# Reading a Minibinder Interface, Edit by Edit

The surface this minibinder covers is made of helices and adjoining loops on a helix-turn-helix type 11 domain-containing protein from Listeria. Aromatic and aliphatic side chains share it with charged and polar ones. The starting binder, 72 residues long, meets it mainly through its first helix.

Target sequence: MAKSKLSQSQIEQITASVLKINERQKKKERKEKRDWQLHNTKLLLQNYRMLKAHCKDIPLDLSELENNTVFDIEDLTLVTLMEHKAKSYKLLQYFDATLQAYNNLCYASEEADKRRYRAIHYMYLSEKIQSKPTVAKALHVDRSTVDRDISKAVDDLSVMLFGVDAVLEK

Starting binder: SGEKRRRRALKLLLAGRQVHLRETKAALAQWKRQYKKAGGGRRRMLAQLIRDAEVLIRELKAAIRYYKRELA

Structure prediction before any mutation:
């Protein structure tokens, strides 16, 4: 308990160290949030066909359920879509609308960007399930290029769905 | 290449906020119609949803204006 006699210089050094630790912690928290958003976006794509089938038979009285639905984009998760009927319908409509906007954006872009939407469309959205080799053949690229296109599309969709903290802040 | 990535990110953000705005406006319109028919606790609940949607719409419009200006 005899630590009450710190010099002004020592106080300044401790303060700077605390601020540095806080900045490092905030950067770590932003990265973890971004990683969660990317992982969640990928899970939604990977389970898209199942989610569409799950939500297809929602009862006709859905309008009463929608009265209690809040547009909280953090609720756009696989768990919520499987467990919360009223939220699932609205959130899946939002996800579908985002996919349509992404298609439009990619279509109006350079050829490499056009391929990003086509890659996720064939892999996850189309009615017929297609293997990665089949998708690579259809797009006239190798399998590693399909993987990169998918990764870039997941990044793009995550920005559209959840916003971007890192790009505009740096 | 950094400016190119920044502009692309802005285009993605703009498109995403525009989708969010359209969907929120659609929900708001539906809740206003139901509010006209509702009474009691349901009417109070819809009133809160309407207020929250109107706040969100203002925030989305501000974000869209910002992204459009940055892309101009």
């Amino acid at each position: 308990m005899a630590k009450s006699k710190l010099s002004q210089s020592q106080i300044e050094q401790i303060t700077a160290s605390v601020l540095k630790i806080n900045e490092r912690q905030k950067k770590k928290e932003r990265k973890e949030k971004r990683d969660w958003q990317l992982h969640n976006t990928k899970l939604l794509l990977q389970n898209y066909r199942m989610l569409k089938a799950h939500c297809k038979d929602i009862p006709l009285d859905l309008s009463e359920l929608e009265n209690n639905t809040v547009f909280d984009i953090e609720d756009l998760t696989l768990v919520t879509l499987m467990e919360h009927k009223a939220k699932s319908y609205k959130l899946l409509q939002y996800f579908d609308a985002t996919l349509q906007a992404y298609n439009n954006l990619c279509y109006a872009s350079e050829e490499a960007d056009k391929r990003r939407y086509r890659a996720i469309h064939y892999m996850y959205l189309s009615e017929k399930i297609q293997s990665k080799p089949t998708v690579a053949k259809a797009l006239h690229v190798d399998r590693s290029t399909v993987d990169r296109d998918i990764s870039k599309a997941v990044d793009d969709l995550s920005v559209m769905l959840f916003g971007v903290d890192a790009v505009l802040e740096k | 290449s950094g400016e190119k990535r920044r502009r692309r990110a802005l285009k993605l953000l703009l498109a995403g906020r525009q989708v969010h705005l359209r969907e929120t406006k659609a929900a708001l319109a539906q809740w206003k119609r139901q509010y006209k028919k509702a009474g009691g606790g349901r009417r109070r609940m819809l009133a809160q949803l309407i207020r929250d949607a109107e706040v969100l719409i203002r925030e989305l419009k501000a974000a869209i204006r910002y992204y459009k200006r940055e892309l101009a």

All structures and binding effects here are computed, not measured. Each variant is made from, and compared with, the best design so far, called the parent. Edits always refer to the binder.

## 1. L12E

Q: Is the L12E variant predicted to bind less or more avidly than the parent?

A: Far less avidly, so the parent stays. On the binder's first helix, Leu12 nestles against the target's Tyr102, Asp156, Val159 and Met160. The glutamate variant cannot be placed reliably on the target. A likely reason is that a carboxylate would have to shed water in a largely oily pocket, beside another negative charge.

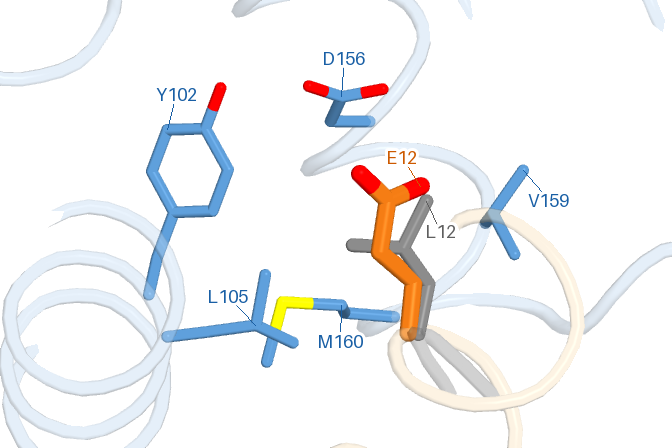
L12E laid onto the parent's pose, with the old side chain gray, the new one orange, and target residues including Tyr102, Asp156 and Met160 blue. The close-ups each come from a single predicted structure, whose polar contacts are dashed; only those that persist from model to model count as bonds in the text.

## 2. G16L and Q30R

Q: What is the likely effect of G16L with Q30R?

A: A predicted loss in binding, and neither is kept. Binder Gly16 only grazes the target, whereas leucine presses against its Thr98, Ala101 and Met160. Binder position 30 trades faint contact with target Glu66 and Lys90 for a brush with target Lys5. The binder shifts, losing packing at Leu13 and the hydrogen bond from Arg17 to the backbone of target Met160. Leucine may act as a wedge, though the edits' effects cannot be separated.

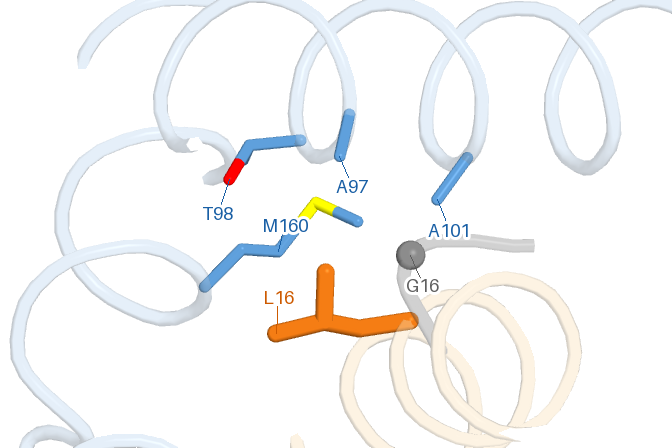
G16L beside target Ala97, Thr98, Ala101 and Met160.

## 3. W31F and D52E

Q: Does the variant with W31F and D52E gain or lose affinity?

A: It gains predicted affinity and becomes the parent. Binder Trp31 merely skims target Glu66 and Thr69, while the smaller phenylalanine settles on target Val70, perhaps fitting that loop more easily. Binder His20 also picks up target Ile73. Position 52, on the binder's second helix, makes no lasting contact with either side chain, but this pair alone cannot assign the credit.

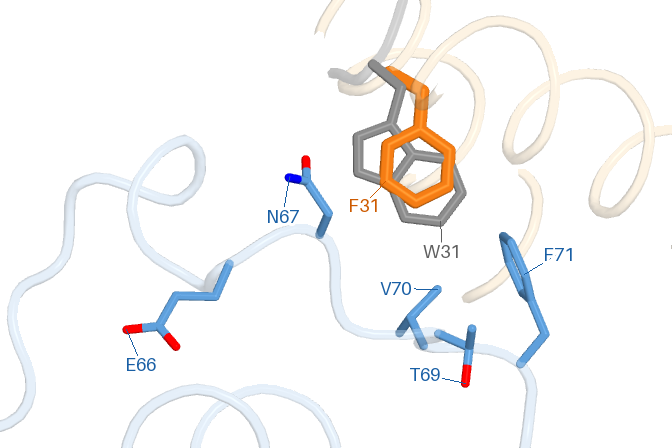
W31F near target Glu66, Thr69, Val70 and Phe71.

## 4. H20T

Q: Would you expect H20T to bind less or more avidly than the parent?

A: Much less avidly, by prediction, so histidine stays. Binder His20 lies against target Ile73 and Tyr94. Threonine replaces that packing with a hydrogen bond to the tyrosine, which apparently cannot make up for a ring broad enough to span loop and helix.

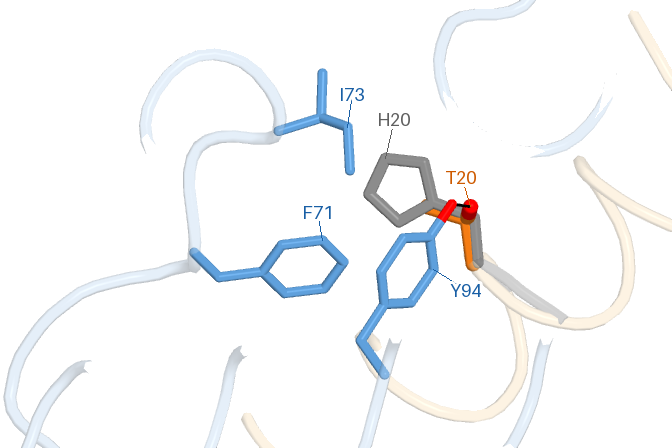
H20T with target Phe71, Ile73 and Tyr94.

## 5. R42E

Q: What is R42E likely to do?

A: It brings a large predicted loss in binding and is dropped. Arg42, on the binder's second helix, only brushes target Asn67, and glutamate holds no contact. These contacts do not explain so large a loss. The nearby stretch of target is rich in acidic residues, so charge repulsion is one possibility.

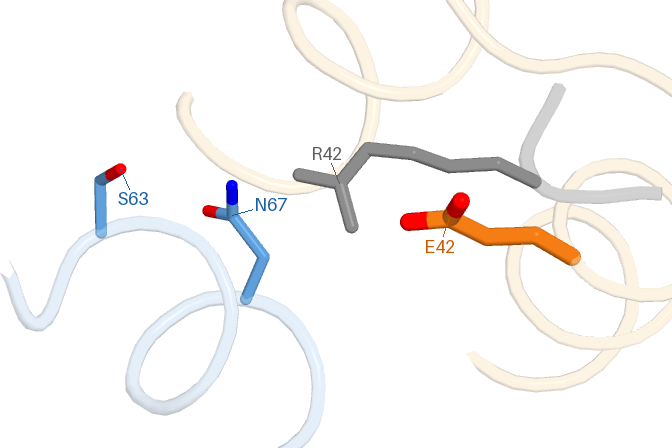
R42E near target Ser63 and Asn67.

## 6. L56R

Q: Does L56R gain or lose affinity compared with the parent?

A: Neither; predicted affinity is about the same, and the parent stays. Leu56 on the binder's second helix has no stable hold on the target, while arginine reaches the backbone of target Phe71 with a hydrogen bond. That bond may only repay the cost of displacing water and restraining a flexible side chain.

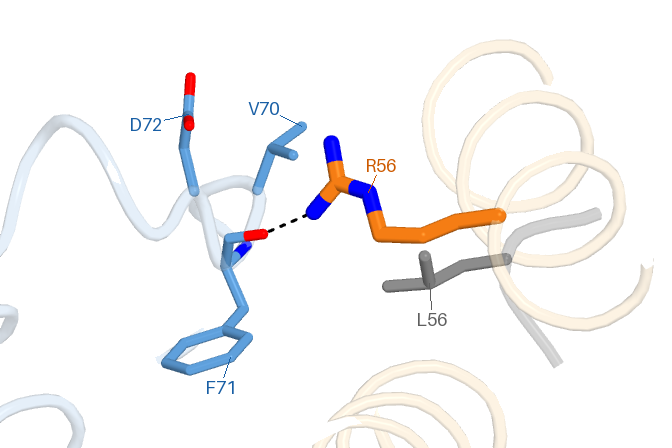
L56R beside target Val70, Phe71 and Asp72.

## 7. V19I

Q: Is V19I modelled to bind less or more avidly?

A: Less avidly, so valine remains. Both side chains sit against target Tyr94, Ala97 and Thr98, but with isoleucine, the neighboring binder His20 loses its packing on that tyrosine. The extra carbon finds no new partner and may crowd a spot that valine already fills.

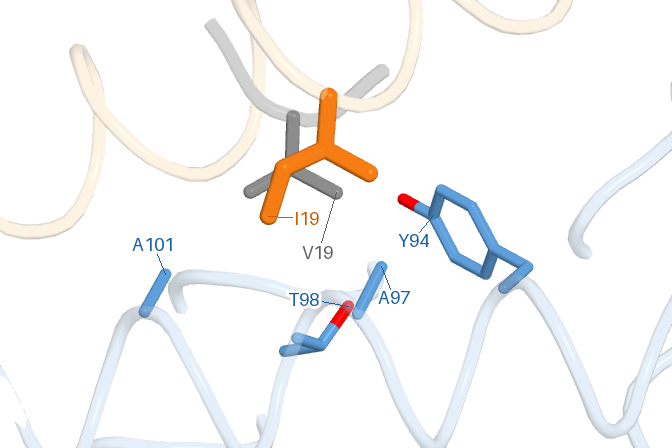
V19I against target Tyr94, Ala97, Thr98 and Ala101.

## 8. A53L

Q: What effect would you expect from A53L?

A: Likely no real change in computed binding, and alanine stays. Neither residue at this position on the binder's second helix keeps contact with the target. Added hydrophobic surface presumably earns nothing without a partner to bury it against.

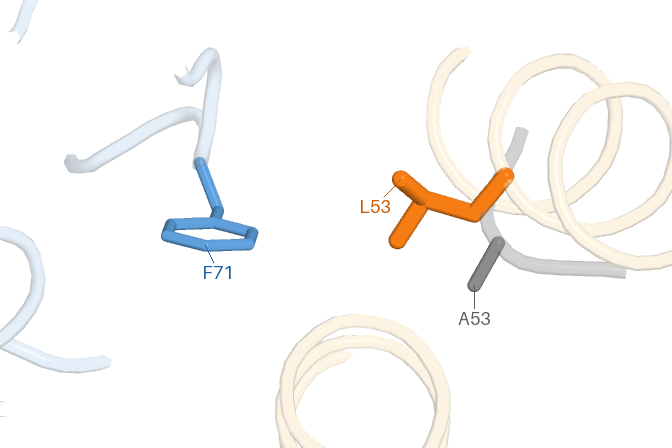
A53L shown with target Phe71.

## 9. R8W

Q: Does affinity rise or fall with R8W?

A: It is predicted to rise, and this variant becomes the parent. Binder Arg8 forms salt bridges with target Asp113 and Asp156, but also sits near the positive target Arg116. Tryptophan lies against target Leu105, Cys106 and Asp156 and hydrogen-bonds to that aspartate. It probably benefits from covering nonpolar surface and removing a repulsion while retaining a polar link.

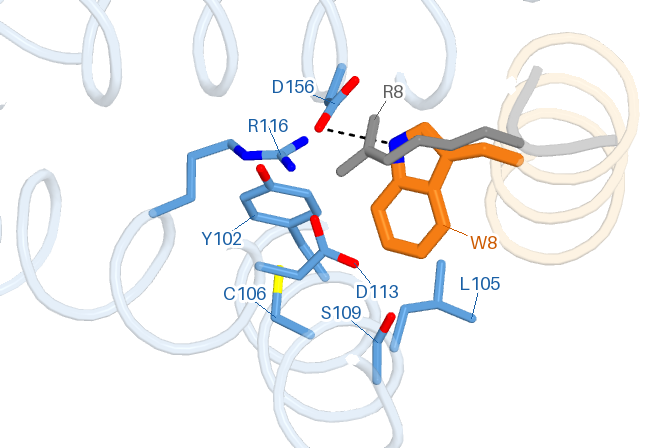
R8W among target Leu105, Cys106, Asp113, Arg116 and Asp156.

## 10. W8I and V19T

Q: With W8I and V19T together, is binding less or more avid?

A: Far less avid in the prediction, so both are discarded. No trustworthy bound arrangement emerges, leaving only the parent's contacts to reason from. Isoleucine lacks binder Trp8's broad ring and its hydrogen bond to target Asp156. Threonine puts a hydroxyl where binder Val19 packs against target Tyr94 and Ala97. Either edit, or both, could be responsible.

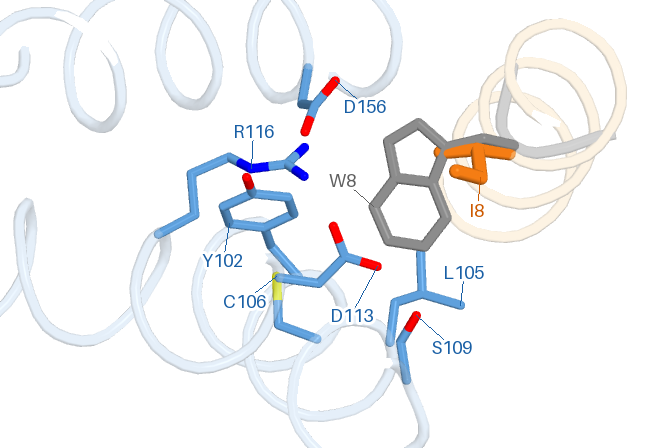
W8I laid onto the parent's pose, near target Leu105, Cys106 and Asp156.

## 11. K11M

Q: What is the likely effect of K11M?

A: Little change in predicted binding, so lysine stays. Binder Lys11 grazes target Leu105, and methionine rests on it more fully. Binder Gln30 also gains a hydrogen bond to target Lys90. These additions may be too exposed to contribute much.

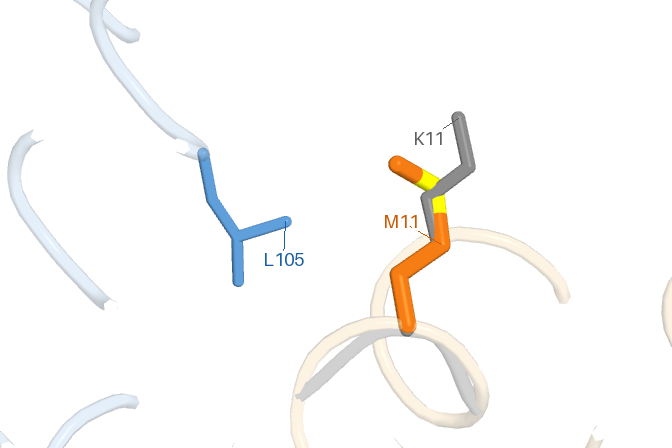
K11M beside target Leu105.

## 12. K11L and E52D

Q: Does combining K11L and E52D gain or lose affinity?

A: Neither; computed affinity is roughly conserved, and the parent stands. Binder Leu11 skims target Leu105 just as lysine does. Returning binder position 52 to aspartate removes only a glancing touch on target Val70. Unless the edits offset each other, neither seems to matter much.

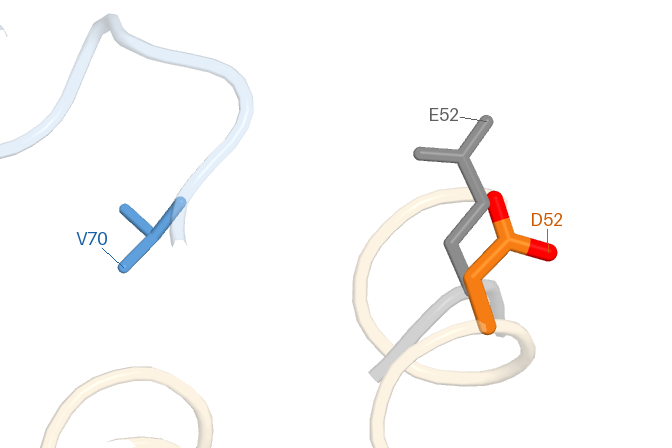
E52D near target Val70.

## 13. G16F

Q: Should G16F bind less or more avidly than the parent?

A: It is predicted to bind far less avidly, and glycine stays. Where binder Gly16 makes little contact, phenylalanine meets target Ile73, Thr98 and Met160. Although the binder gains some packing elsewhere, its Arg17 loses the hydrogen bond to the target's Met160 backbone, and its Val19 parts from target Tyr94. Both variants with a bulky residue 16 lose that bond, suggesting that glycine lets the helix lie close.

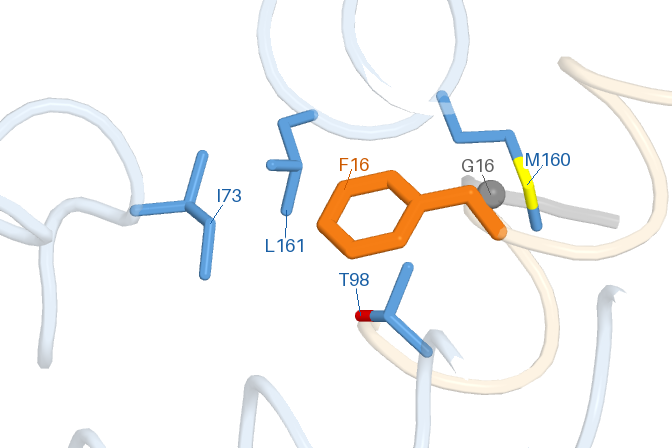
G16F among target Ile73, Thr98, Met160 and Leu161.

## 14. L12V

Q: What is L12V likely to do to binding?

A: A loss is predicted, so leucine is retained. Valine still meets target Asp156, Val159 and Met160, but exchanges target Tyr102 for Leu105. Binder Ala9 also loses target Leu168, and new contacts elsewhere do not compensate. The shorter side chain probably fills the pocket less completely.

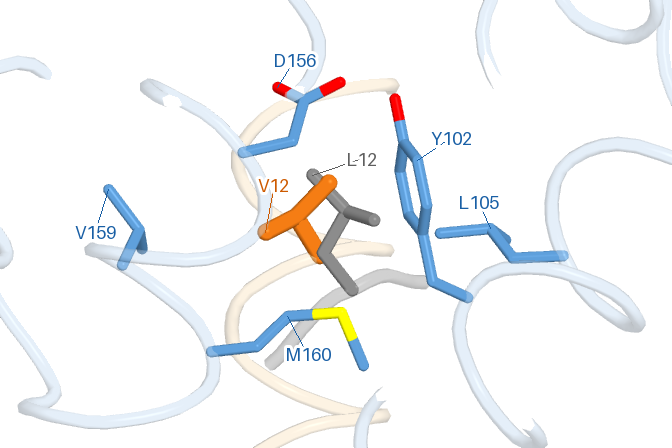
L12V with target Tyr102, Leu105, Val159 and Met160.

## 15. L10I and L12Y

Q: Is affinity gained or lost with L10I and L12Y?

A: Predicted affinity falls sharply, and neither edit is kept. In the parent, binder Leu10 rests on target Leu168, and binder Leu12 occupies the pocket by target Tyr102. The variant's placement is too uncertain to read contacts from. A large, hydroxyl-tipped tyrosine may overfill that pocket, though L10I could share the blame.

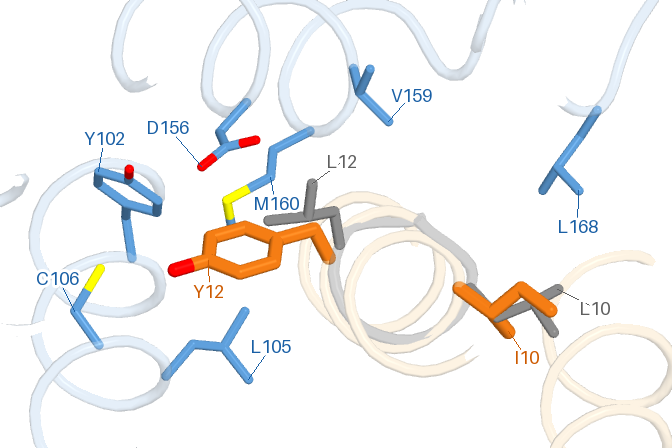
L12Y and L10I laid onto the parent's pose, with target Tyr102, Val159, Met160 and Leu168.

## 16. F31W

Q: Does F31W bind less or more avidly than the parent?

A: About equally avidly, as modelled, so phenylalanine stays. Binder Phe31 now lies along target Asn68, Thr69 and Val70, while tryptophan touches this region only lightly. That this reversal makes so little difference cautions against crediting W31F alone for the gain in variant 3.

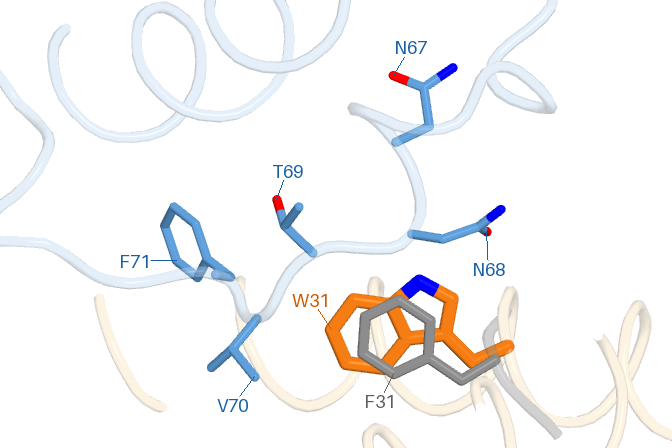
F31W along target Asn68, Thr69, Val70 and Phe71.

## 17. E23F

Q: What effect would you expect from E23F?

A: A predicted gain in binding, making this the parent. Binder Glu23 hardly engages target Lys90, Tyr94 and Ala97. Phenylalanine fits against target Phe71, Gln93, Tyr94 and Ala97, an uncharged patch that plausibly suits a ring better than a carboxylate. Binder His20 loses target Phe71, while binder Gln34 gains packing on target Asn67 and a hydrogen bond to the backbone of target Glu66.

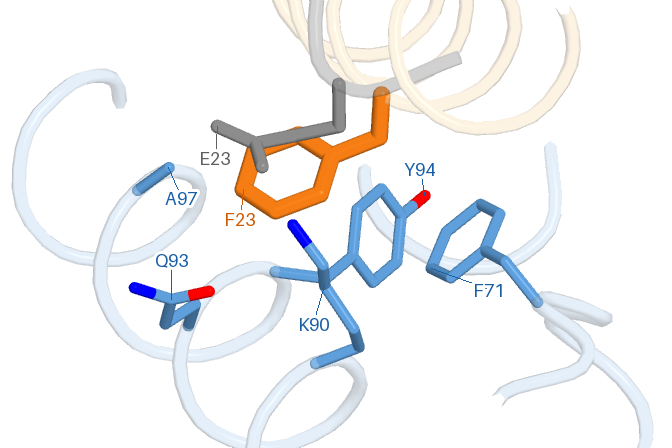
E23F among target Phe71, Lys90, Gln93, Tyr94 and Ala97.

## 18. H20Q

Q: Does the H20Q variant gain or lose affinity?

A: Neither; predicted affinity holds about level, and histidine stays. Both side chains rest on target Ile73, and binder Phe23 adds contact with target Lys90. Glutamine seems to have the reach that threonine lacks, although the two are tried in different parents.

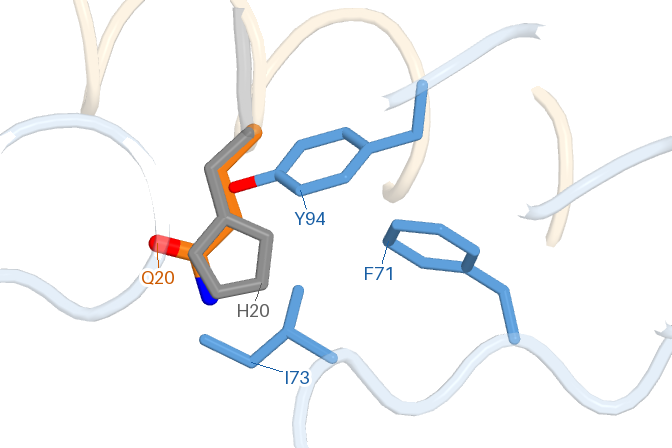
H20Q beside target Phe71, Ile73 and Tyr94.

## What this target wants from a binder

The best design is variant 17, which carries R8W, E23F, W31F and D52E. It is predicted to bind far better than the start, with a confidently modelled interface.

Final binder: SGEKRRRWALKLLLAGRQVHLRFTKAALAQFKRQYKKAGGGRRRMLAQLIREAEVLIRELKAAIRYYKRELA

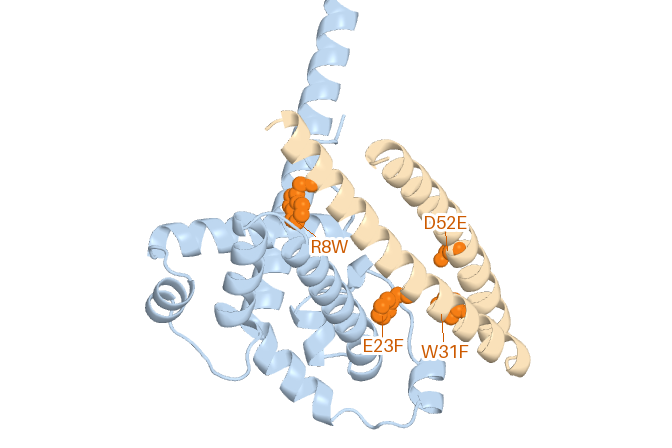
The whole final complex, with the target pale blue, the binder pale orange and side chains that differ from the start as orange spheres.

The predictions favor an interface carried by the binder's first helix. Position 12 does best with leucine in the pocket formed by target Tyr102, Asp156, Val159 and Met160. Position 8 favors tryptophan, which combines packing with a hydrogen bond to target Asp156, and position 23 favors phenylalanine against target Phe71 and Tyr94.

Between these anchors, the favored binder residues are glycine at 16, valine at 19, and histidine or glutamine at 20 to reach target Ile73. The best design also keeps hydrogen bonds from binder Arg17 and Arg42 to the backbones of target Met160 and Asn67, respectively. Binder positions 11, 53 and 56 tolerate the edits tried, and the separate contributions of 31 and 52 remain unclear.

The predictions argue against an acidic or shorter residue at binder position 12, and probably a bulkier one too. They also disfavor added bulk at 16 or 19, threonine at 20 and a charge reversal at 42.